Designing a nanobody against a Streptacidiphilus cupin

The target is a cupin from Streptacidiphilus, possibly one domain of the protein: MHELPLVAATQLQQARSSSHGRASRLLLHMNMLRTSLIALTKGSVLDEHEAPHAGTLQVLEGKIRLSAESGATLELAAGELAEVPQERHDLLAISDAVVLLTTVTGVSGPEF

The starting binder is a nanobody: QVQLVESGGGLVQAEGSLRLSCLVSGDFKDFLVLGWYRQAPGKQREFVARITGDGRKNYADSVRGRFTISKDNSKKTLYLQMGSLQPEDTAVYYCRLWGEGDYWGQGTQVTVSS

This is the structural model for those sequences.
Amino acid sequence: MHELPLVAATQLQQARSSSHGRASRLLLHMNMLRTSLIALTKGSVLDEHEAPHAGTLQVLEGKIRLSAESGATLELAAGELAEVPQERHDLLAISDAVVLLTTVTGVSGPEF
Amino acid sequence: QVQLVESGGGLVQAEGSLRLSCLVSGDFKDFLVLGWYRQAPGKQREFVARITGDGRKNYADSVRGRFTISKDNSKKTLYLQMGSLQPEDTAVYYCRLWGEGDYWGQGTQVTVSS
Repeated sequence: MHELPLVAATQLQQARSSSHGRASRLLLHMNMLRTSLIALTKGSVLDEHEAPHAGTLQVLEGKIRLSAESGATLELAAGELAEVPQERHDLLAISDAVVLLTTVTGVSGPEF
Repeated sequence: QVQLVESGGGLVQAEGSLRLSCLVSGDFKDFLVLGWYRQAPGKQREFVARITGDGRKNYADSVRGRFTISKDNSKKTLYLQMGSLQPEDTAVYYCRLWGEGDYWGQGTQVTVSS
């Protein structure tokens, strides 16, 4: 069991000391299912990469924007949940943000 | 509305240098991130360099030490100084602004001959 508010606060502190402005922690790893908490400081970017086989993205704190290779965008704020896009995409932290990423892996493609 | 116009591309021999410029019209001071991307023929678009509003700079490993990103707020211009150019740097280079929206320039061709 993980206390998400505590993990979020810890990871945000670590993100502020990182040159890339992000810090992540793997919370659950159950065969092909992984759940990670990712903290990002305002203006930090997770660069474009291939979509996982399947995944969900939940915003715990702050606001982020997903931008797909097709040009489609999606903004998510705290309390919102969406599918991870099934095309190459990147993620921008519009504010300091914390997200919970759950993916299915071991079938194809790199992780989020 | 924000518009981005790149310039400074062209043909250069290996080991040469170029300086790319990106003129930003509109709400320049509202950006979160300014950056350069490139796309070579037959390849996926890739990150090259970025600068955040607070001045943090990041580079792709393939260009670190050879390229320098900078900006001039008074001229509303983003720069990419490219040194030690190699044929593998041949691509269309795009500037990008993240702010209220996500904006791309039309690109400028850089061709490095051997």

The site lies on target strands that mix hydrophobic Val45 and Leu92 with charged Asp47, Arg65 and Asp90, bordered by loops carrying Lys42, Arg88 and Ile94. The nanobody meets it with its three CDR loops and some framework. Residues are numbered sequentially, without an antibody numbering scheme.

All structures and outcomes here are computed, with no affinity measurements behind them. Each variant makes one change to the best design so far, initially the starting nanobody.

What happens with threonine in place of Arg96, in the binder's CDR3? Prediction: affinity is expected to stay about the same. Arginine forms a salt bridge with target Asp90, while the short, neutral threonine makes no lasting contact. Elsewhere, binder Leu32 gains packing on target Leu92, and binder Asp102 gains a salt bridge with target Arg65, which may offset the loss. Arg96 stays.

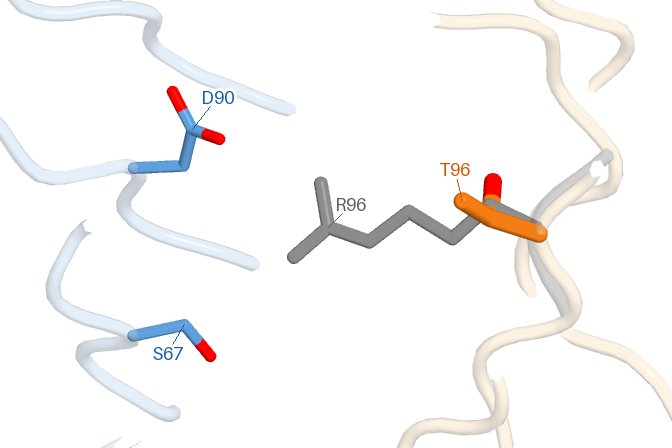
Threonine (orange) in place of Arg96 (gray), with target Ser67 and Asp90 (blue). Only one of the repeated predictions is pictured each time, with dashes for its possible hydrogen bonds; the text follows the consensus of the predictions, so the two can differ.

How does arginine fare in place of Gly101, also in CDR3? Prediction: it is expected to reduce affinity. The glycine only grazes target Arg65, and the variant has no reliable bound arrangement. Two neighboring positive charges could repel, or the loop may need glycine's backbone freedom.

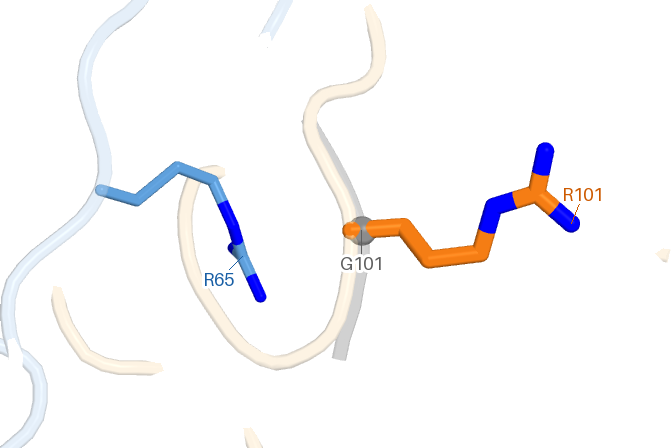
Arginine in place of Gly101, with target Arg65.

What about uncharged glutamine in place of Gly101? Prediction: this too is expected to reduce affinity. Light contact with target Arg65 gives way to an uncertain binding position. Glutamine is neutral, so repulsion alone seems an insufficient explanation for this position's behavior.

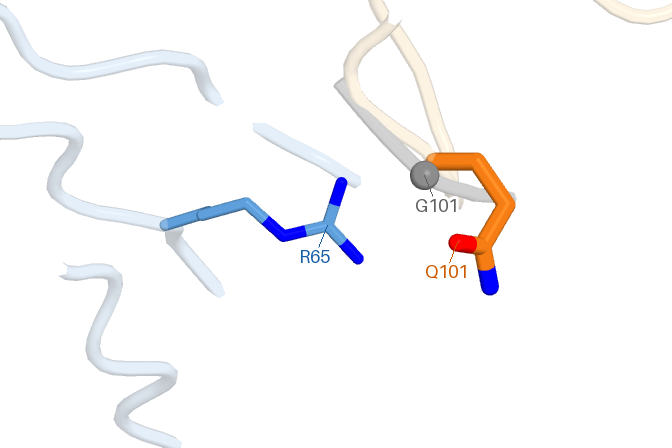
Glutamine in place of Gly101, with target Arg65.

What does glutamine do in place of CDR3's Gly99? Prediction: the change is expected to reduce affinity sharply. Gly99 makes a backbone hydrogen bond to target Arg65, but the variant cannot be placed with confidence. A long side chain may disturb the loop shape that presents this bond.

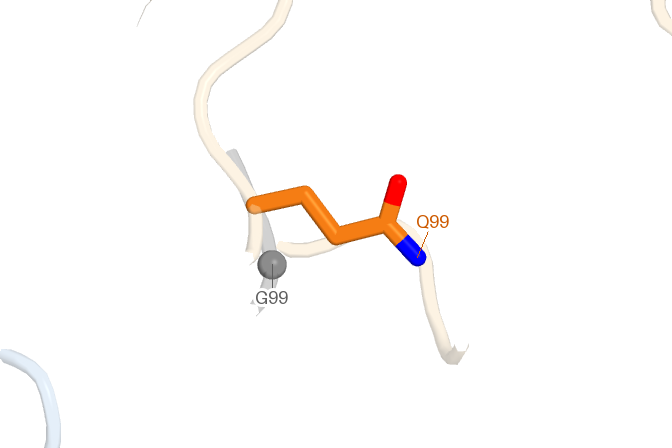
Glutamine in place of Gly99, with no target residue close enough to be drawn.

Turning to CDR2, what follows from tryptophan in place of Arg50? Prediction: it is expected to reduce affinity greatly. Arginine both rests against target Val45 and forms a salt bridge with target Asp47. Tryptophan offers hydrophobic surface but no charge, and the modelled complex becomes unreliable.

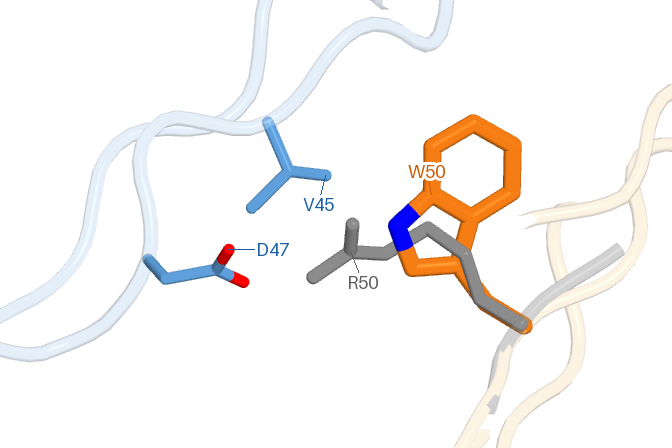
Tryptophan in place of Arg50, overlaid on the earlier design's pose, with target Val45 and Asp47.

And a smaller hydrophobic residue, isoleucine in place of Arg50? Prediction: this is also expected to reduce affinity greatly. No dependable binding arrangement emerges. Isoleucine could in principle suit target Val45, but it cannot pair with Asp47, so excess bulk is probably not the whole problem.

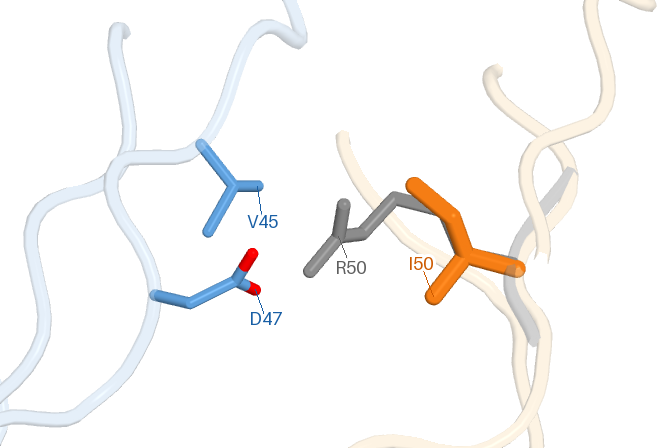
Isoleucine in place of Arg50, overlaid on the earlier design's pose, with target Val45 and Asp47.

Back in CDR3, how does asparagine behave in place of Gly101? Prediction: the variant is expected to reduce affinity. Asparagine is compact and often adopts backbone angles typical of glycine, yet it leaves the binder's placement unsettled. Even a modest side chain seems unwelcome beside target Arg65.

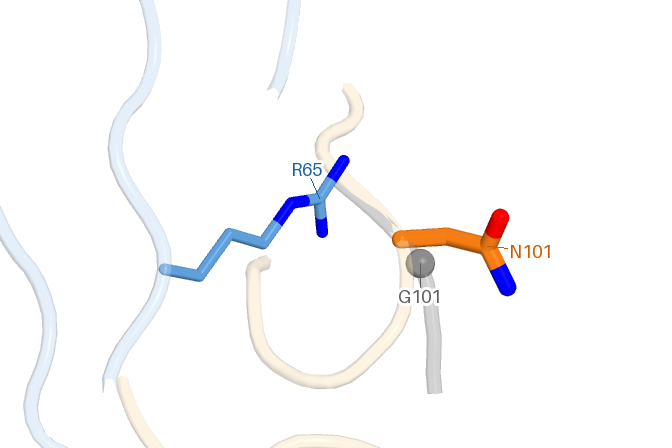
Asparagine in place of Gly101, with target Arg65.

In CDR1, what comes of phenylalanine in place of Leu32? Prediction: the ring is expected to reduce affinity substantially. Leucine nestles against target Lys42 and Ile94, whereas the variant finds no convincing fit. Both residues are hydrophobic, which suggests that size and shape matter here.

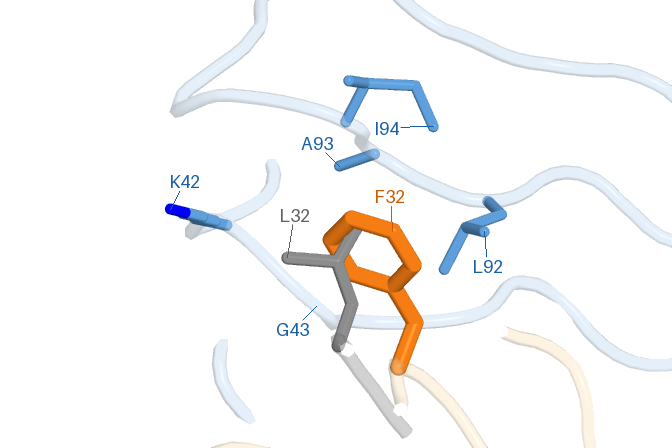
Phenylalanine in place of Leu32, with target Lys42, Gly43, Leu92, Ala93 and Ile94.

What is the effect of threonine in place of Trp98, in CDR3? Prediction: it is expected to reduce affinity steeply. Tryptophan covers target Val45 and Leu92, and with threonine the docking is uncertain. A short, partly polar side chain probably cannot span this hydrophobic patch.

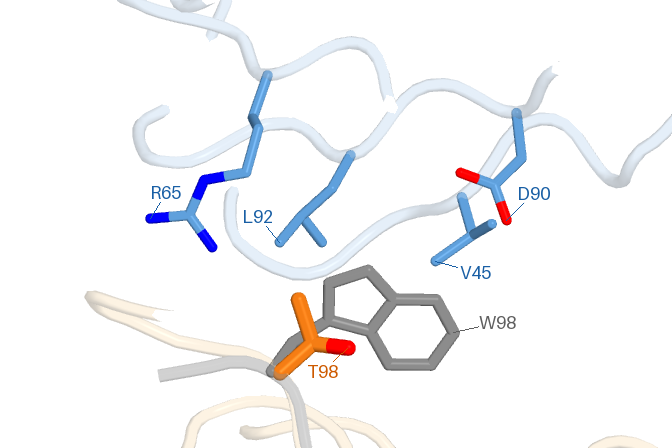
Threonine in place of Trp98, overlaid on the earlier design's pose, with target Val45, Arg65, Asp90 and Leu92.

Suppose the binder has phenylalanine in place of Gly101: what then? Prediction: this is expected to reduce affinity severely. Aromatic rings can stack on arginine, but no trustworthy complex shows this one doing so with target Arg65. Rigid bulk may disrupt the loop more than the polar side chains do.

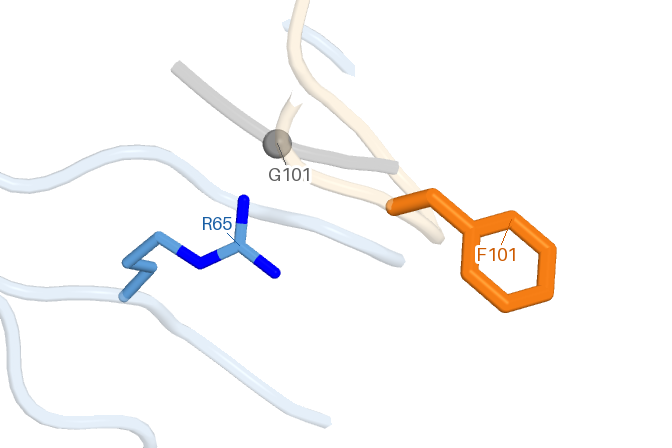
Phenylalanine in place of Gly101, with target Arg65.

How does the binder respond to tryptophan in place of Gly99? Prediction: the change is expected to reduce affinity greatly. The binding position becomes doubtful, and with it the backbone bond to target Arg65. Glutamine and tryptophan differ in chemistry, so their size is the likelier shared problem.

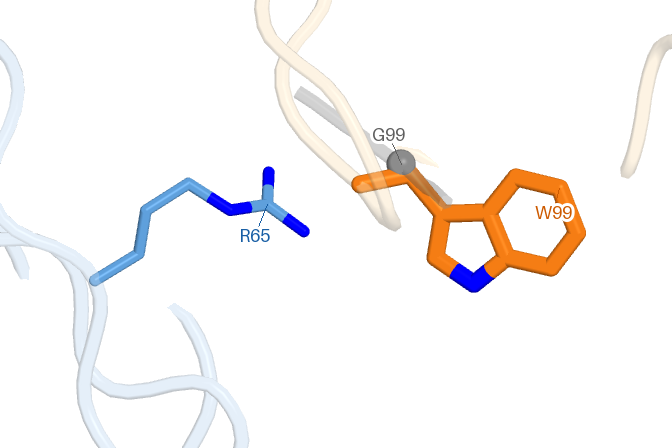
Tryptophan in place of Gly99, overlaid on the earlier design's pose, with target Arg65.

What about lysine in place of Arg50, another positive residue? Prediction: lysine is expected to reduce affinity sharply. It yields no well-defined complex despite keeping the charge. Arginine's longer reach and flat, hydrogen-bonding tip may be what lets it engage target Val45 and Asp47 together.

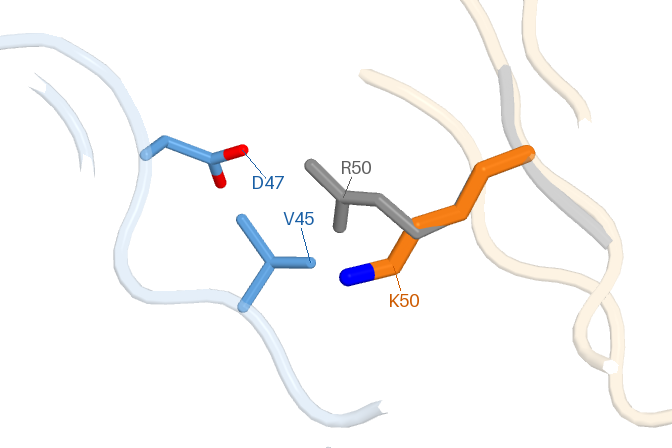
Lysine in place of Arg50, overlaid on the earlier design's pose, with target Val45 and Asp47.

What does tryptophan do in place of Gly101? Prediction: it is expected to reduce affinity by a wide margin. Glycine's faint contact with target Arg65 again gives way to an unresolved placement. Both aromatics fare worse than the polar replacements, consistent with a loop that has little room here.

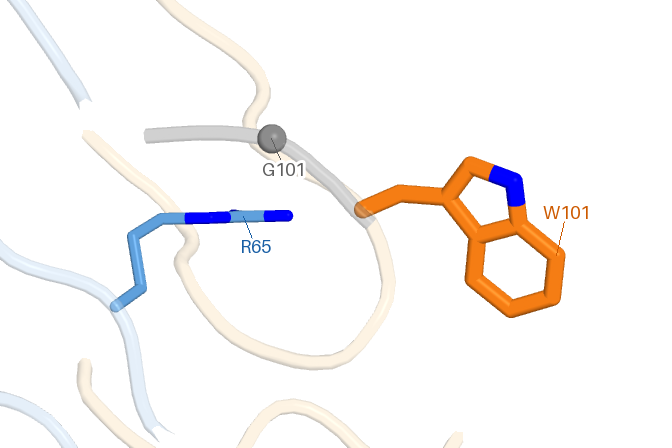
Tryptophan in place of Gly101, with target Arg65.

How does alanine fare in place of Gly99? Prediction: it is expected to enhance affinity. The backbone hydrogen bond to target Arg65 remains and no new contact appears, so contacts do not explain the gain. A methyl group may steady the loop while fitting where larger groups cannot. This variant becomes the best design so far.

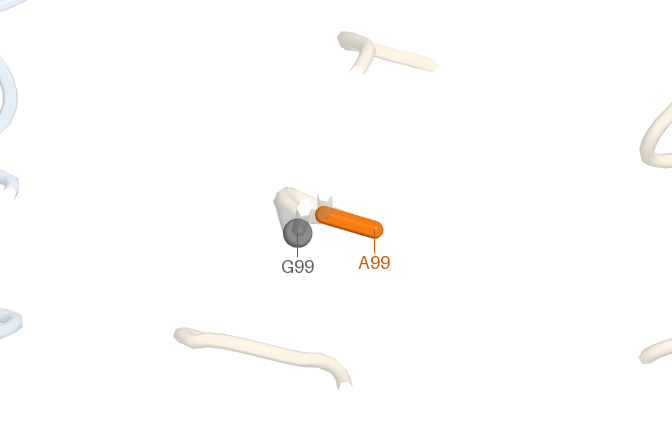
Alanine in place of Gly99, with no target residue near enough to be shown.

With Ala99 carried forward, what follows from tyrosine in place of Leu32? Prediction: this is expected to reduce affinity greatly. In the Ala99 design, leucine just brushes target Lys42, Leu92 and Ile94, and with tyrosine no clear binding arrangement remains. Together with phenylalanine, this suggests that an aromatic ring fits poorly here.

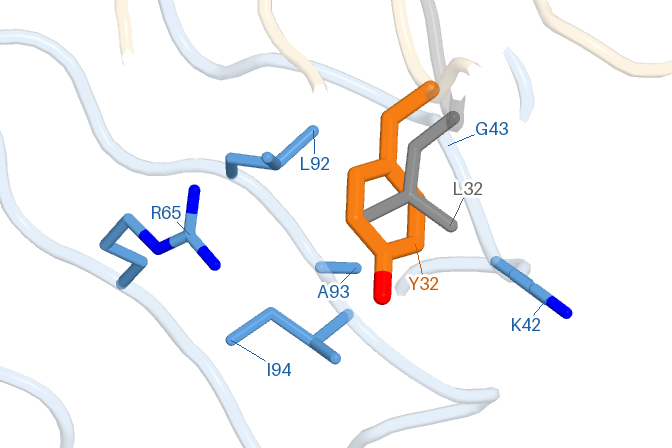
Tyrosine in place of Leu32, with target Lys42, Gly43, Arg65, Leu92, Ala93 and Ile94.

Still with Ala99, what comes of methionine in place of Trp98? Prediction: methionine is expected to enhance affinity. It lies against target Val45 and Leu92, just as tryptophan does, so the contacts alone do not account for the difference. Longer than threonine and more flexible than tryptophan, it may mold better to the patch. The change is kept.

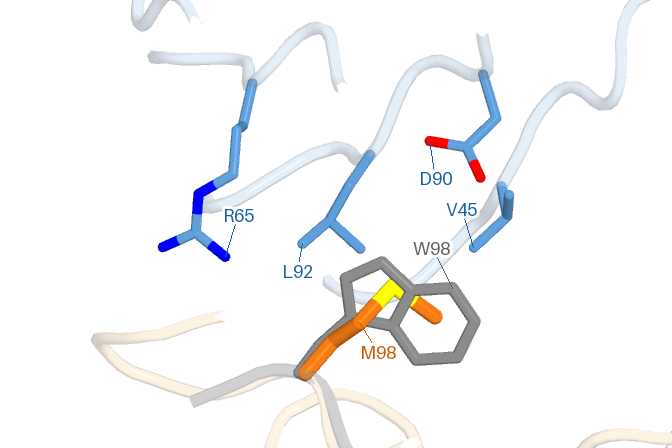
Methionine in place of Trp98, with target Val45, Arg65, Asp90 and Leu92.

The best design overall combines Met98 and Ala99. It is predicted to bind far better than the starting nanobody, with moderate confidence in the modelled interface.

Its sequence is: QVQLVESGGGLVQAEGSLRLSCLVSGDFKDFLVLGWYRQAPGKQREFVARITGDGRKNYADSVRGRFTISKDNSKKTLYLQMGSLQPEDTAVYYCRLMAEGDYWGQGTQVTVSS

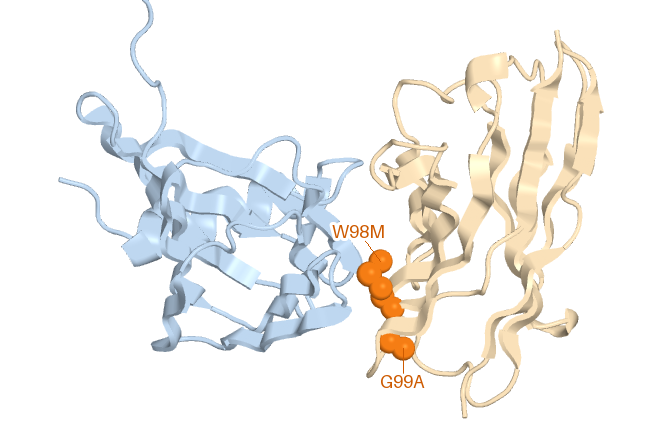
The final complex, with the target pale blue, the binder pale orange and the changed side chains, Met98 and Ala99, as orange spheres.

What, then, does this target want from a binder? The predictions favor a long hydrophobic side chain at binder position 98 over target Val45 and Leu92, with methionine ahead of tryptophan and threonine far behind. They favor arginine at 50, meeting target Val45 and Asp47, where even lysine is a poor substitute. At 32, beside target Lys42 and Ile94, they favor leucine over aromatic rings.

Near target Arg65, the predictions favor small residues. The backbones of binder Ala99 and Glu100 supply the hydrogen bonds, so avoid large side chains at 99 and keep glycine at 101. The salt bridge from binder Arg96 to target Asp90 appears dispensable, at least in the starting design. Other modelled contacts, including binder Arg45 with target Arg88 and binder Arg56 with target Thr41, Lys42 and Ser44, involve positions that no variant changes, so their preferences remain open.